# Redesigning a minibinder against a DUF7365 domain-containing protein

The starting design was an 81-residue minibinder whose three helices lay against a largely helical site on a DUF7365 domain-containing protein.

Target, possibly a single domain: MGGSMPESIKAEFLLWLLGTAIPVVSMYVTNKGKIKETEHRMTVLEMKVEQAESKAIHNATRLDGHDEQYRAMYAIVEQVKHLSMTLEEVRQDVKSLAKKE

Starting binder: DREEIYREAMRIVDERFERVPRRPGPYPRLLRREALAIFRAAVEERRGRSADEIYEALARAEDAVFELAEDLPERVPEEAQ

Predicted structure:
């Protein structure tokens, strides 16, 4: 089955990730110097993650018999999305500590 | 008082990261693990500092986490199940 495929399938999956998901994250990182508000930055990141997710799902559905690759891509996108929310929550909580000082 | 702020900041990091899912696969696991490590290190390096200094350190740590996410395909060793 596709889940037991060797190195060449994994390499193609990595290249596909680089072509679809990683450029969106990179553009967000490059642009954050232009976005100074922490809360706005999180919203922009969520939009970029959603765009990457949509594009990755569309590309994955064109690959017959590779449901495992689709699930792996989806898990990465969802993890980045969840991390974005968590990082913002941590920063807001720490900001609240500063007010208590 | 600065030690209390350090303990609270570390508690916040640990508590919030518990809510990040432990998804299967090498990339989601690495992202969660390294992001937590980066945030804990940022708080630990600022032990004895003000909460504002910890907040600013976490802003830079956030940048590092997103750069890690950008680099994931180049850093993760191939894992076979």
């Amino acid at each position: 089955m596709g889940g037991s495929m060797p190195e060449s399938i994994k390499a193609e999956f990595l290249l596909w990730l680089l072509g679809t998901a990683i450029p969106v994250v990179s553009m967000y990182v490059t642009n954050k110097g232009k976005i100074k508000e922490t809360e706005h930055r999180m919203t922009v990141l969520e939009m970029k993650v959603e765009q990457a997710e949509s594009k990755a799902i569309h590309n994955a559905t064109r690959l017959d018999g590779h449901d495992e690759q689709y699930r792996a891509m989806y898990a990465i996108v969802e993890q980045v999305k969840h991390l974005s929310m968590t990082l913002e929550e941590v920063r807001q909580d720490v900001k609240s500590l500063a007010k208590k000082e | 008082d600065r030690e209390e702020i350090y303990r609270e900041a570390m508690r916040i990091v640990d508590e919030r990261f518990e809510r990040v899912p432990r998804r299967p696969g090498p990339y989601p696991r690495l992202l969660r693990r390294e992001a937590l490590a980066i945030f804990r290190a940022a708080v630990e390096e600022r032990r004895g500092r003000s909460a504002d200094e910890i907040y600013e350190a976490l802003a830079r740590a956030e940048d590092a986490v997103f750069e890690l996410a950008e680099d994931l395909p180049e850093r993760v060793p191939e894992e076979a199940q």

Binder Ile12, Phe17, Leu31, Phe39 and Leu58 covered a nonpolar stripe formed by target Leu83, Leu87, Val90, Val94 and Leu97, flanked by salt bridges. All structures and effects on binding were computed by a prediction model, not measured. Each design was made from, and compared with, the best so far, called the template.

## Design 1: Arg16→Lys, Arg19→Lys

In binder helix 1, Arg16 formed salt bridges with target Glu89 and Asp93, while Arg19 had no lasting contact. Predicted binding was unchanged, and the template stayed. Lys16 kept the bridges, suggesting that either positive side chain suits this acidic patch.

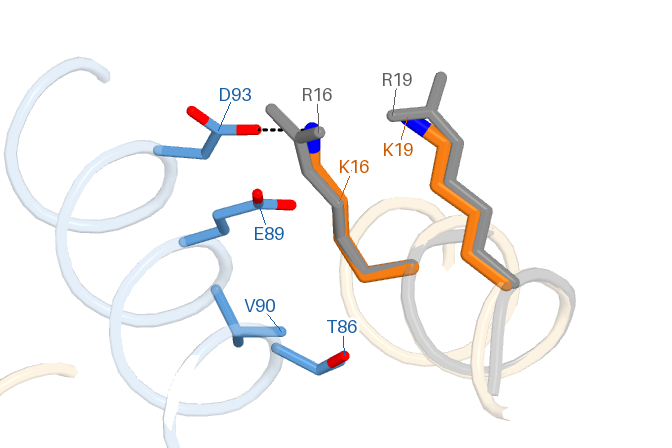
Arg16→Lys and Arg19→Lys near target Glu89 and Asp93, with old side chains gray, new ones orange and target residues blue. Dashes in these pictures mark polar contacts in a single prediction; the discussion ignores those that don't recur across predictions.

## Design 2: Glu62→Ala, Phe66→Ile

In binder helix 3, Glu62 paired with target Arg91, Phe66 touched target Leu45, and both met target Leu87. The design was predicted to bind worse. It could not be placed reliably, so its contacts offered no explanation.

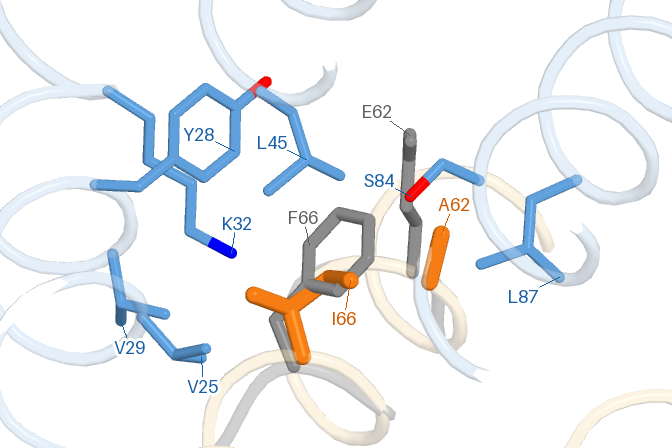
Glu62→Ala and Phe66→Ile, overlaid on the template's pose near target Leu45 and Leu87.

## Design 3: Arg16→Lys, Pro77→Leu

Binder Arg16 bridged target Glu89 and Asp93; Pro77, late in helix 3, had no consistent partner. Predicted binding improved greatly, and this became the template. Leu77 reached target Ala52, Lys55 and Met73, and neighbouring binder Leu72 and Val76 also gained contacts. Since Lys16 had appeared neutral in design 1, leucine was the likely cause: it adds nonpolar surface and suits a helix better than proline.

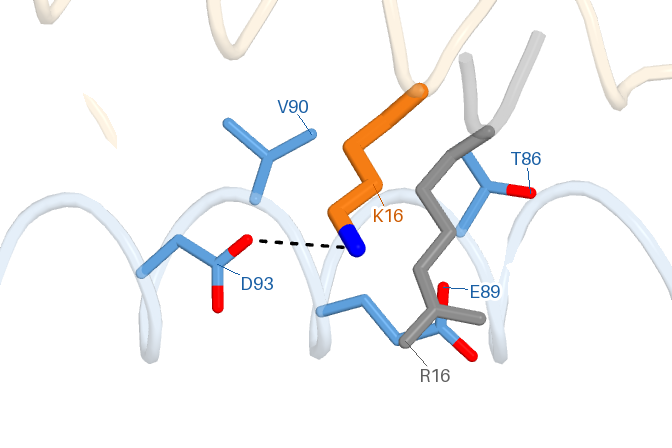
Arg16→Lys beside target Glu89, Val90 and Asp93.

## Design 4: Glu70→Ser, Ala80→Ser

Along binder helix 3, Glu70 rested on target Leu45 and Ala80 on target Gln69. The serines left predicted binding about the same and were not kept. Ser80 held its contact and Ser70 did not, so the latter contact was probably dispensable.

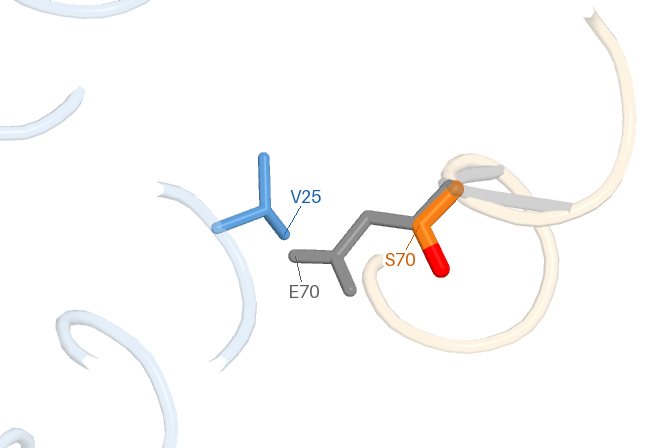
Glu70→Ser with target Val25.

## Design 5: Arg19→Glu, Phe39→Asp, Phe66→Met, Glu67→Leu

Phe39, in binder helix 2, covered target Leu87 and Val90, and Phe66 met target Met42, Val80 and Ser84. Binder Arg19 grazed target Glu89, while Glu67 had no regular partner. The design was far inferior by the score and lacked a trustworthy pose. Putting aspartate's charge on the nonpolar stripe was a plausible cause, though not isolated.

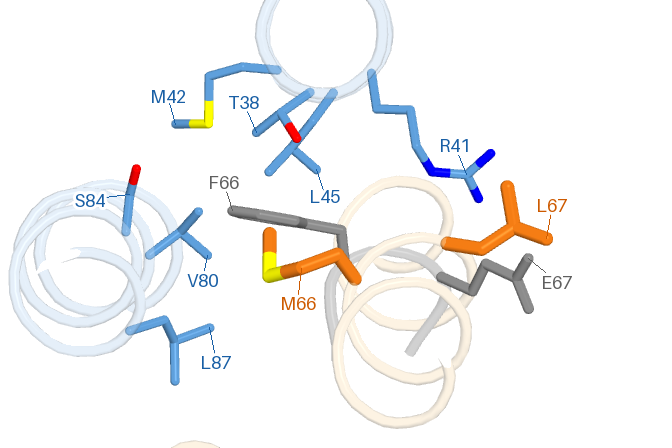
Phe66→Met and Glu67→Leu, overlaid on the template's pose near target Met42, Val80 and Ser84.

## Design 6: Ser50→Asn, Ala51→Pro, Glu70→Arg, Ala80→Asp

Binder loop residue Ser50 brushed target Glu101, and Ala51, opening helix 3, sat on target Leu97 and Ala98. Binder Glu70 and Ala80 touched target Leu45 and Gln69, respectively. Predicted binding was sharply reduced. Pro51 kept its partners, but Arg70 disengaged, Asp80 hardly reached its own, and binder Ile5 left target Glu101. Several small losses may have added up.

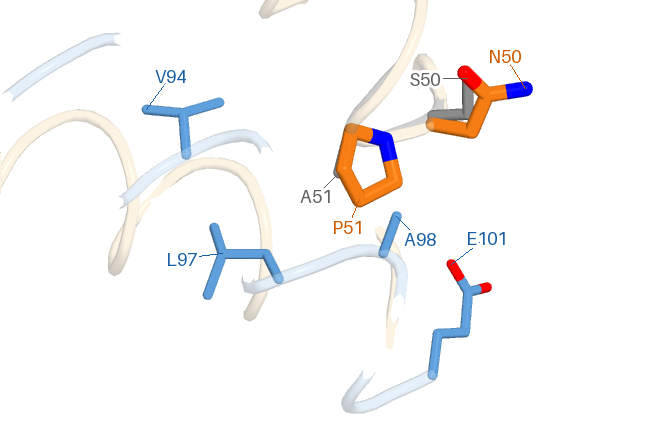
Ser50→Asn and Ala51→Pro near target Leu97, Ala98 and Glu101.

## Design 7: Phe17→Tyr, Phe39→Glu

Binder Phe17, in helix 1, lay against target Thr86 and Leu87, and Phe39 against target Leu87 and Val90. These changes were predicted to impair binding severely, and no reliable pose emerged. As in design 5, an acid facing nonpolar residues was suspect, although tyrosine's hydroxyl could also have hurt.

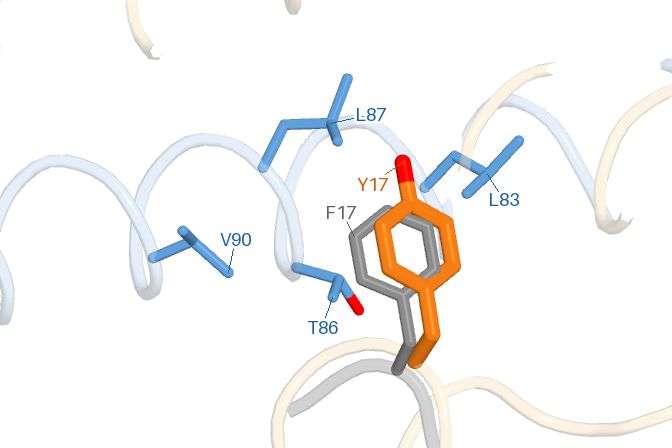
Phe17→Tyr, overlaid on the template's pose near target Thr86 and Leu87.

## Design 8: Ala59→Gly, Pro73→Gln

In binder helix 3, Ala59 skimmed target Arg91, and Pro73 touched target Val49 and Met73. The design was predicted to bind better and became the template. Gln73 hydrogen-bonded to target Asn59 and the backbone of Ala52 and Ala56, while resting against target Met73 and Ile76. Gly59 gained nothing, making glutamine's amide the likelier, though unproven, explanation.

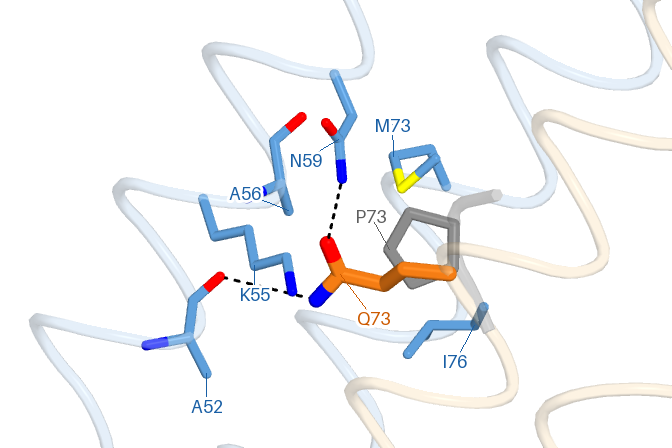
Pro73→Gln among target Ala52, Ala56, Asn59 and Met73.

## Design 9: Asp52→Leu, Phe66→Asn

Binder Asp52, early in helix 3, just reached target Ala98; Phe66 contacted target Leu45, Lys48, Val49 and Val80. Predicted binding held level, and the template stayed. Leu52 remained marginal and Asn66 lost the ring's contacts, which apparently mattered less than their extent suggested.

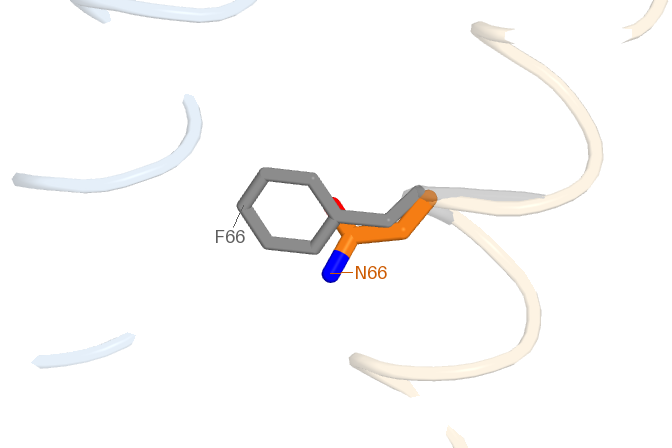
Phe66→Asn, with no target residue near enough to draw.

## Design 10: Val20→Asn, Phe66→Glu

Val20, in the binder's first loop, covered target Leu83 and Thr86, and Phe66 the patch around target Leu45. This pair was inferior by the score. Asn20 gained hydrogen bonds to target Gln79, His82 and Thr86 but left Leu83, and Glu66 found no stable partner. Since losing the ring had been tolerated, the new charge or the loss of valine's nonpolar cover may have been responsible.

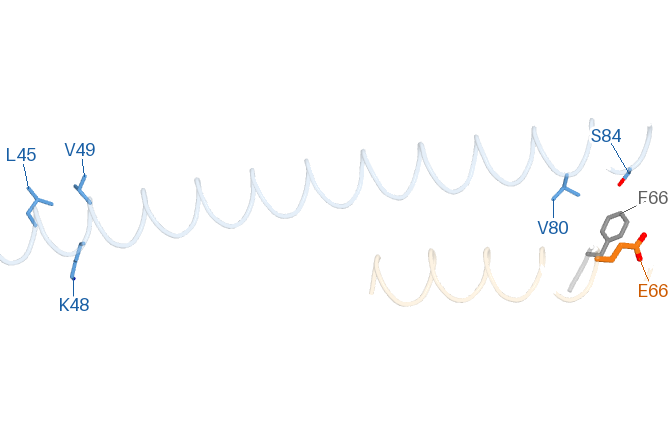
Phe66→Glu near target Leu45, Lys48, Val49 and Val80.

## Design 11: Ser50→Asn, Val76→Met

Binder Ser50 grazed target Glu101, and Val76, in helix 3, met target Gln69, Ala72 and Met73. Predicted binding declined. Asn50 stayed peripheral, while Met76 traded target Gln69 for Ile76, which binder Tyr27 no longer touched. The longer side chain may have disturbed nearby packing.

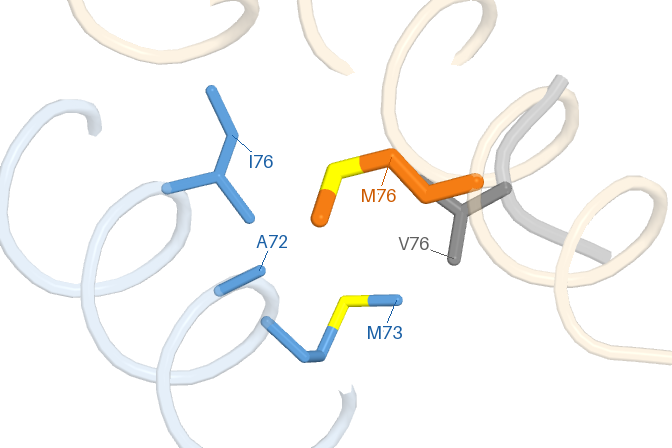
Val76→Met against target Ala72, Met73 and Ile76.

## Design 12: Glu62→Phe, Leu72→Gly

Binder Glu62 touched target Leu87 and bridged Arg91, close to the target's like-charged Glu88; Leu72, also in helix 3, brushed target Ile76. The result was predicted to bind worse. Phe62 met target Leu45, Ser84 and Leu87 but could form no salt bridge. Either its bulk or glycine's tendency to loosen helices could explain the decline.

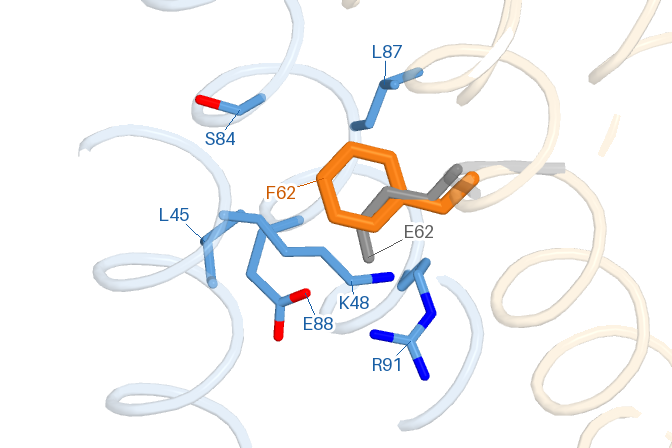
Glu62→Phe near target Leu87, Glu88 and Arg91.

## Design 13: Glu62→Tyr, Gln73→Phe

Binder Glu62 paired with target Arg91, and Gln73 hydrogen-bonded to target Ala52, Ala56 and Asn59. The aromatic replacements reduced predicted binding. Tyr62 lay on target Ser84, Leu87 and Arg91, and Phe73 on target Leu17, Val49 and Met73. This packing seemingly did not repay the lost polar interactions.

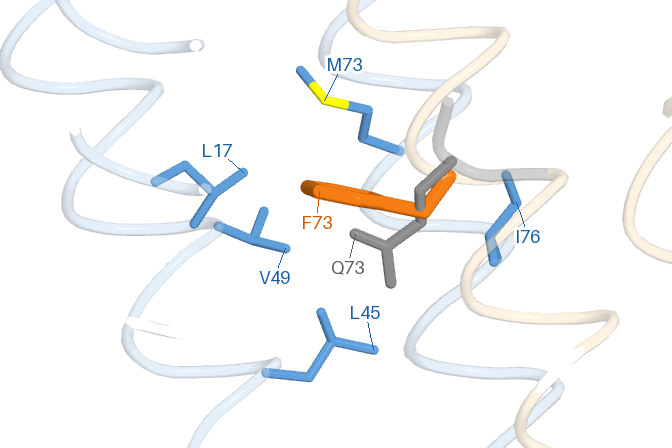
Gln73→Phe near target Leu17, Val49 and Met73.

## Design 14: Val65→Ala, Gln73→Arg

In binder helix 3, Val65 rested on target Leu87, and Gln73 held its hydrogen bonds around target Asn59. The changes were predicted to impair binding. Ala65 scarcely reached the leucine, and Arg73 retained only target Met73. Thinner packing and the missing amide may both have contributed.

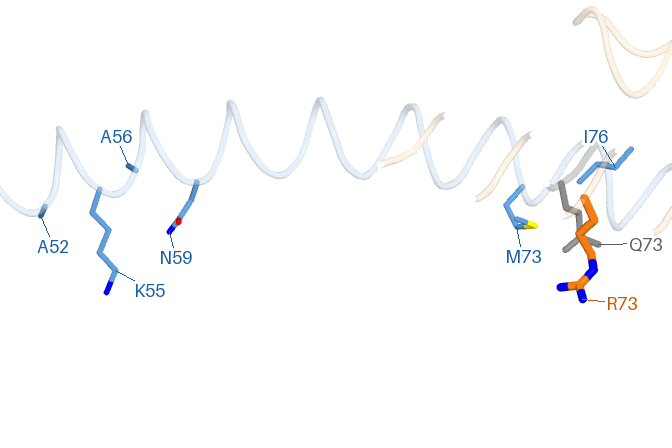
Gln73→Arg near target Ala56, Asn59 and Met73.

## Design 15: Phe17→Met, Arg23→Gln, Pro28→Ala, Phe39→Val

Binder Phe17 and Phe39 covered the stripe around target Leu87. Arg23, in the first loop, and Pro28, in helix 2, both touched target Gln79. The design was superior by the score and became the template. Gln23 spread over target Ala75 and Glu78 and hydrogen-bonded to target His82 and, through backbone, Gln79. Ala28 lost a backbone hydrogen bond, while Met17 and Val39 retained only target Leu87. The loop's gains may have outweighed those losses, but no change was tested alone.

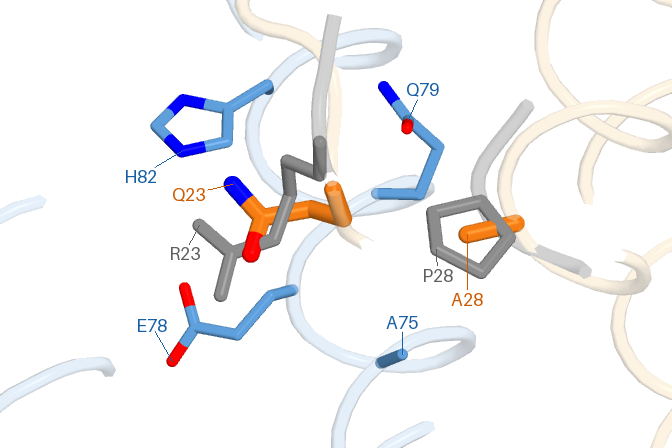
Arg23→Gln and Pro28→Ala beside target Ala75, Glu78, Gln79 and His82.

## Design 16: Glu62→Asn, Glu79→Asp

Binder Glu62 bridged target Arg91, and Glu79, near the end of helix 3, skimmed target Gln69. Predicted binding was unchanged, so the template stayed. Asp79 remained marginal, and Asn62 still touched target Leu87. Relief of repulsion from target Glu88 perhaps offset the lost bridge.

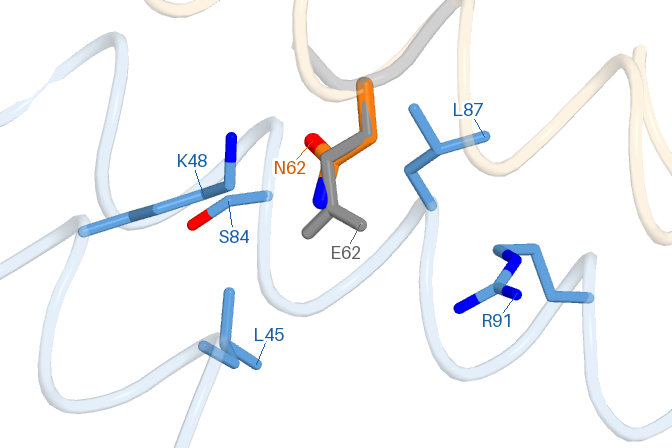
Glu62→Asn near target Leu87 and Arg91.

## Design 17: Lys16→Gln, Ala35→Arg, Asp52→Gln, Glu79→Asp

Binder Lys16 paired with target Glu89 and Asp93, and Ala35, in helix 2, sat on target Leu83. Binder Asp52 and Glu79 lightly touched target Ala98 and Gln69, respectively. The design was predicted to bind far worse. Gln16 exchanged the salt bridges for hydrogen bonding to target Asp93. Arg35 bonded to the backbone of target Leu83, while binder Ala28 and Arg32 left target Gln79. Lost charge pairing and crowding by arginine were both plausible causes.

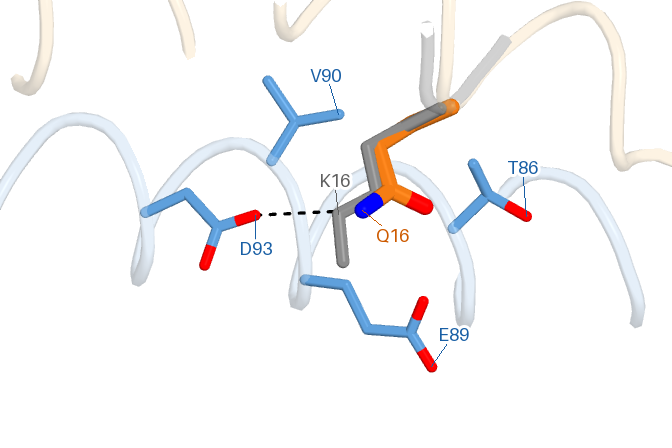
Lys16→Gln near target Glu89 and Asp93.

## Design 18: Lys16→Arg, Glu74→Phe

Binder Lys16 bridged target Glu89 and Asp93, and Glu74, in helix 3, bridged target Lys55. Predicted binding stayed about the same, and neither change was kept. Arg16 preserved its bridges, whereas Phe74 made no lasting contact, suggesting that glutamate had added little there.

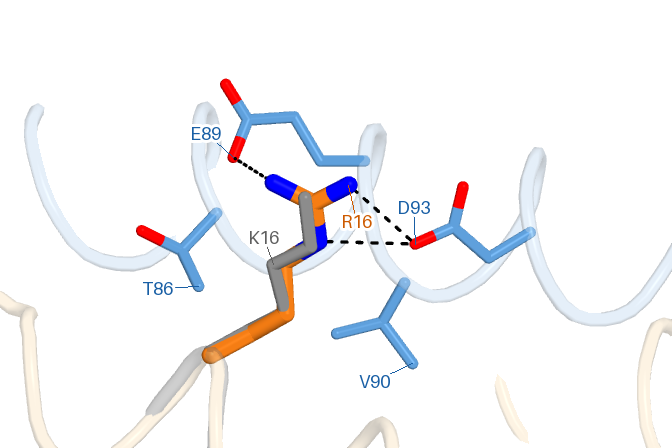
Lys16→Arg near target Glu89 and Asp93.

## The final design and what the target wants

Design 15 was the best overall, predicted to bind far better than the start, with a confidently modelled interface. It carried Arg16→Lys, Phe17→Met, Arg23→Gln, Pro28→Ala, Phe39→Val, Ala59→Gly, Pro73→Gln and Pro77→Leu.

Final binder: DREEIYREAMRIVDEKMERVPRQPGPYARLLRREALAIVRAAVEERRGRSADEIYEALGRAEDAVFELAEDLQERVLEEAQ

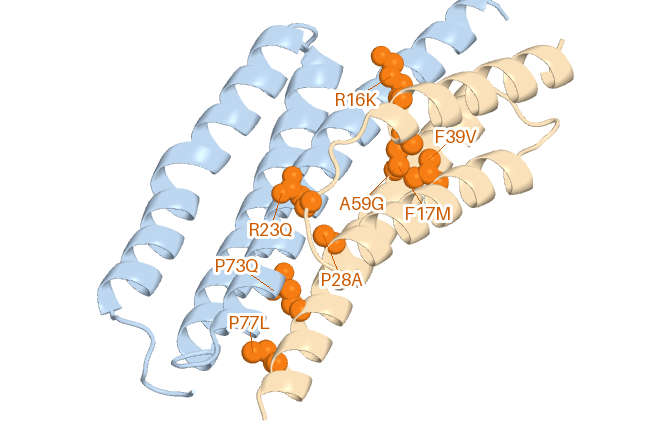
The final complex, with the target pale blue, the binder pale orange and changed side chains as orange spheres.

The predictions favored nonpolar cover for the target stripe from Leu83 to Leu97, supplied by binder positions including 17, 20, 35, 39 and 65; aromatic rings were not required. Late in binder helix 3, they favored a hydrogen-bonding glutamine at 73, a compact valine at 76 and leucine at 77, which finally lay against target Asn59, Arg62, Leu63 and Met73. Lysine or arginine at binder 16 suited target Glu89 and Asp93, and glutamine at 23 suited target Gln79 and His82. Binder positions 62 and 66 each tolerated asparagine.

Because changes came in groups, the warnings are inferences. In the binder, the predictions favored avoiding acids at 39, a bulky charged residue at 35, aromatics at 62, replacement of Gln73, and proline at 73 or 77.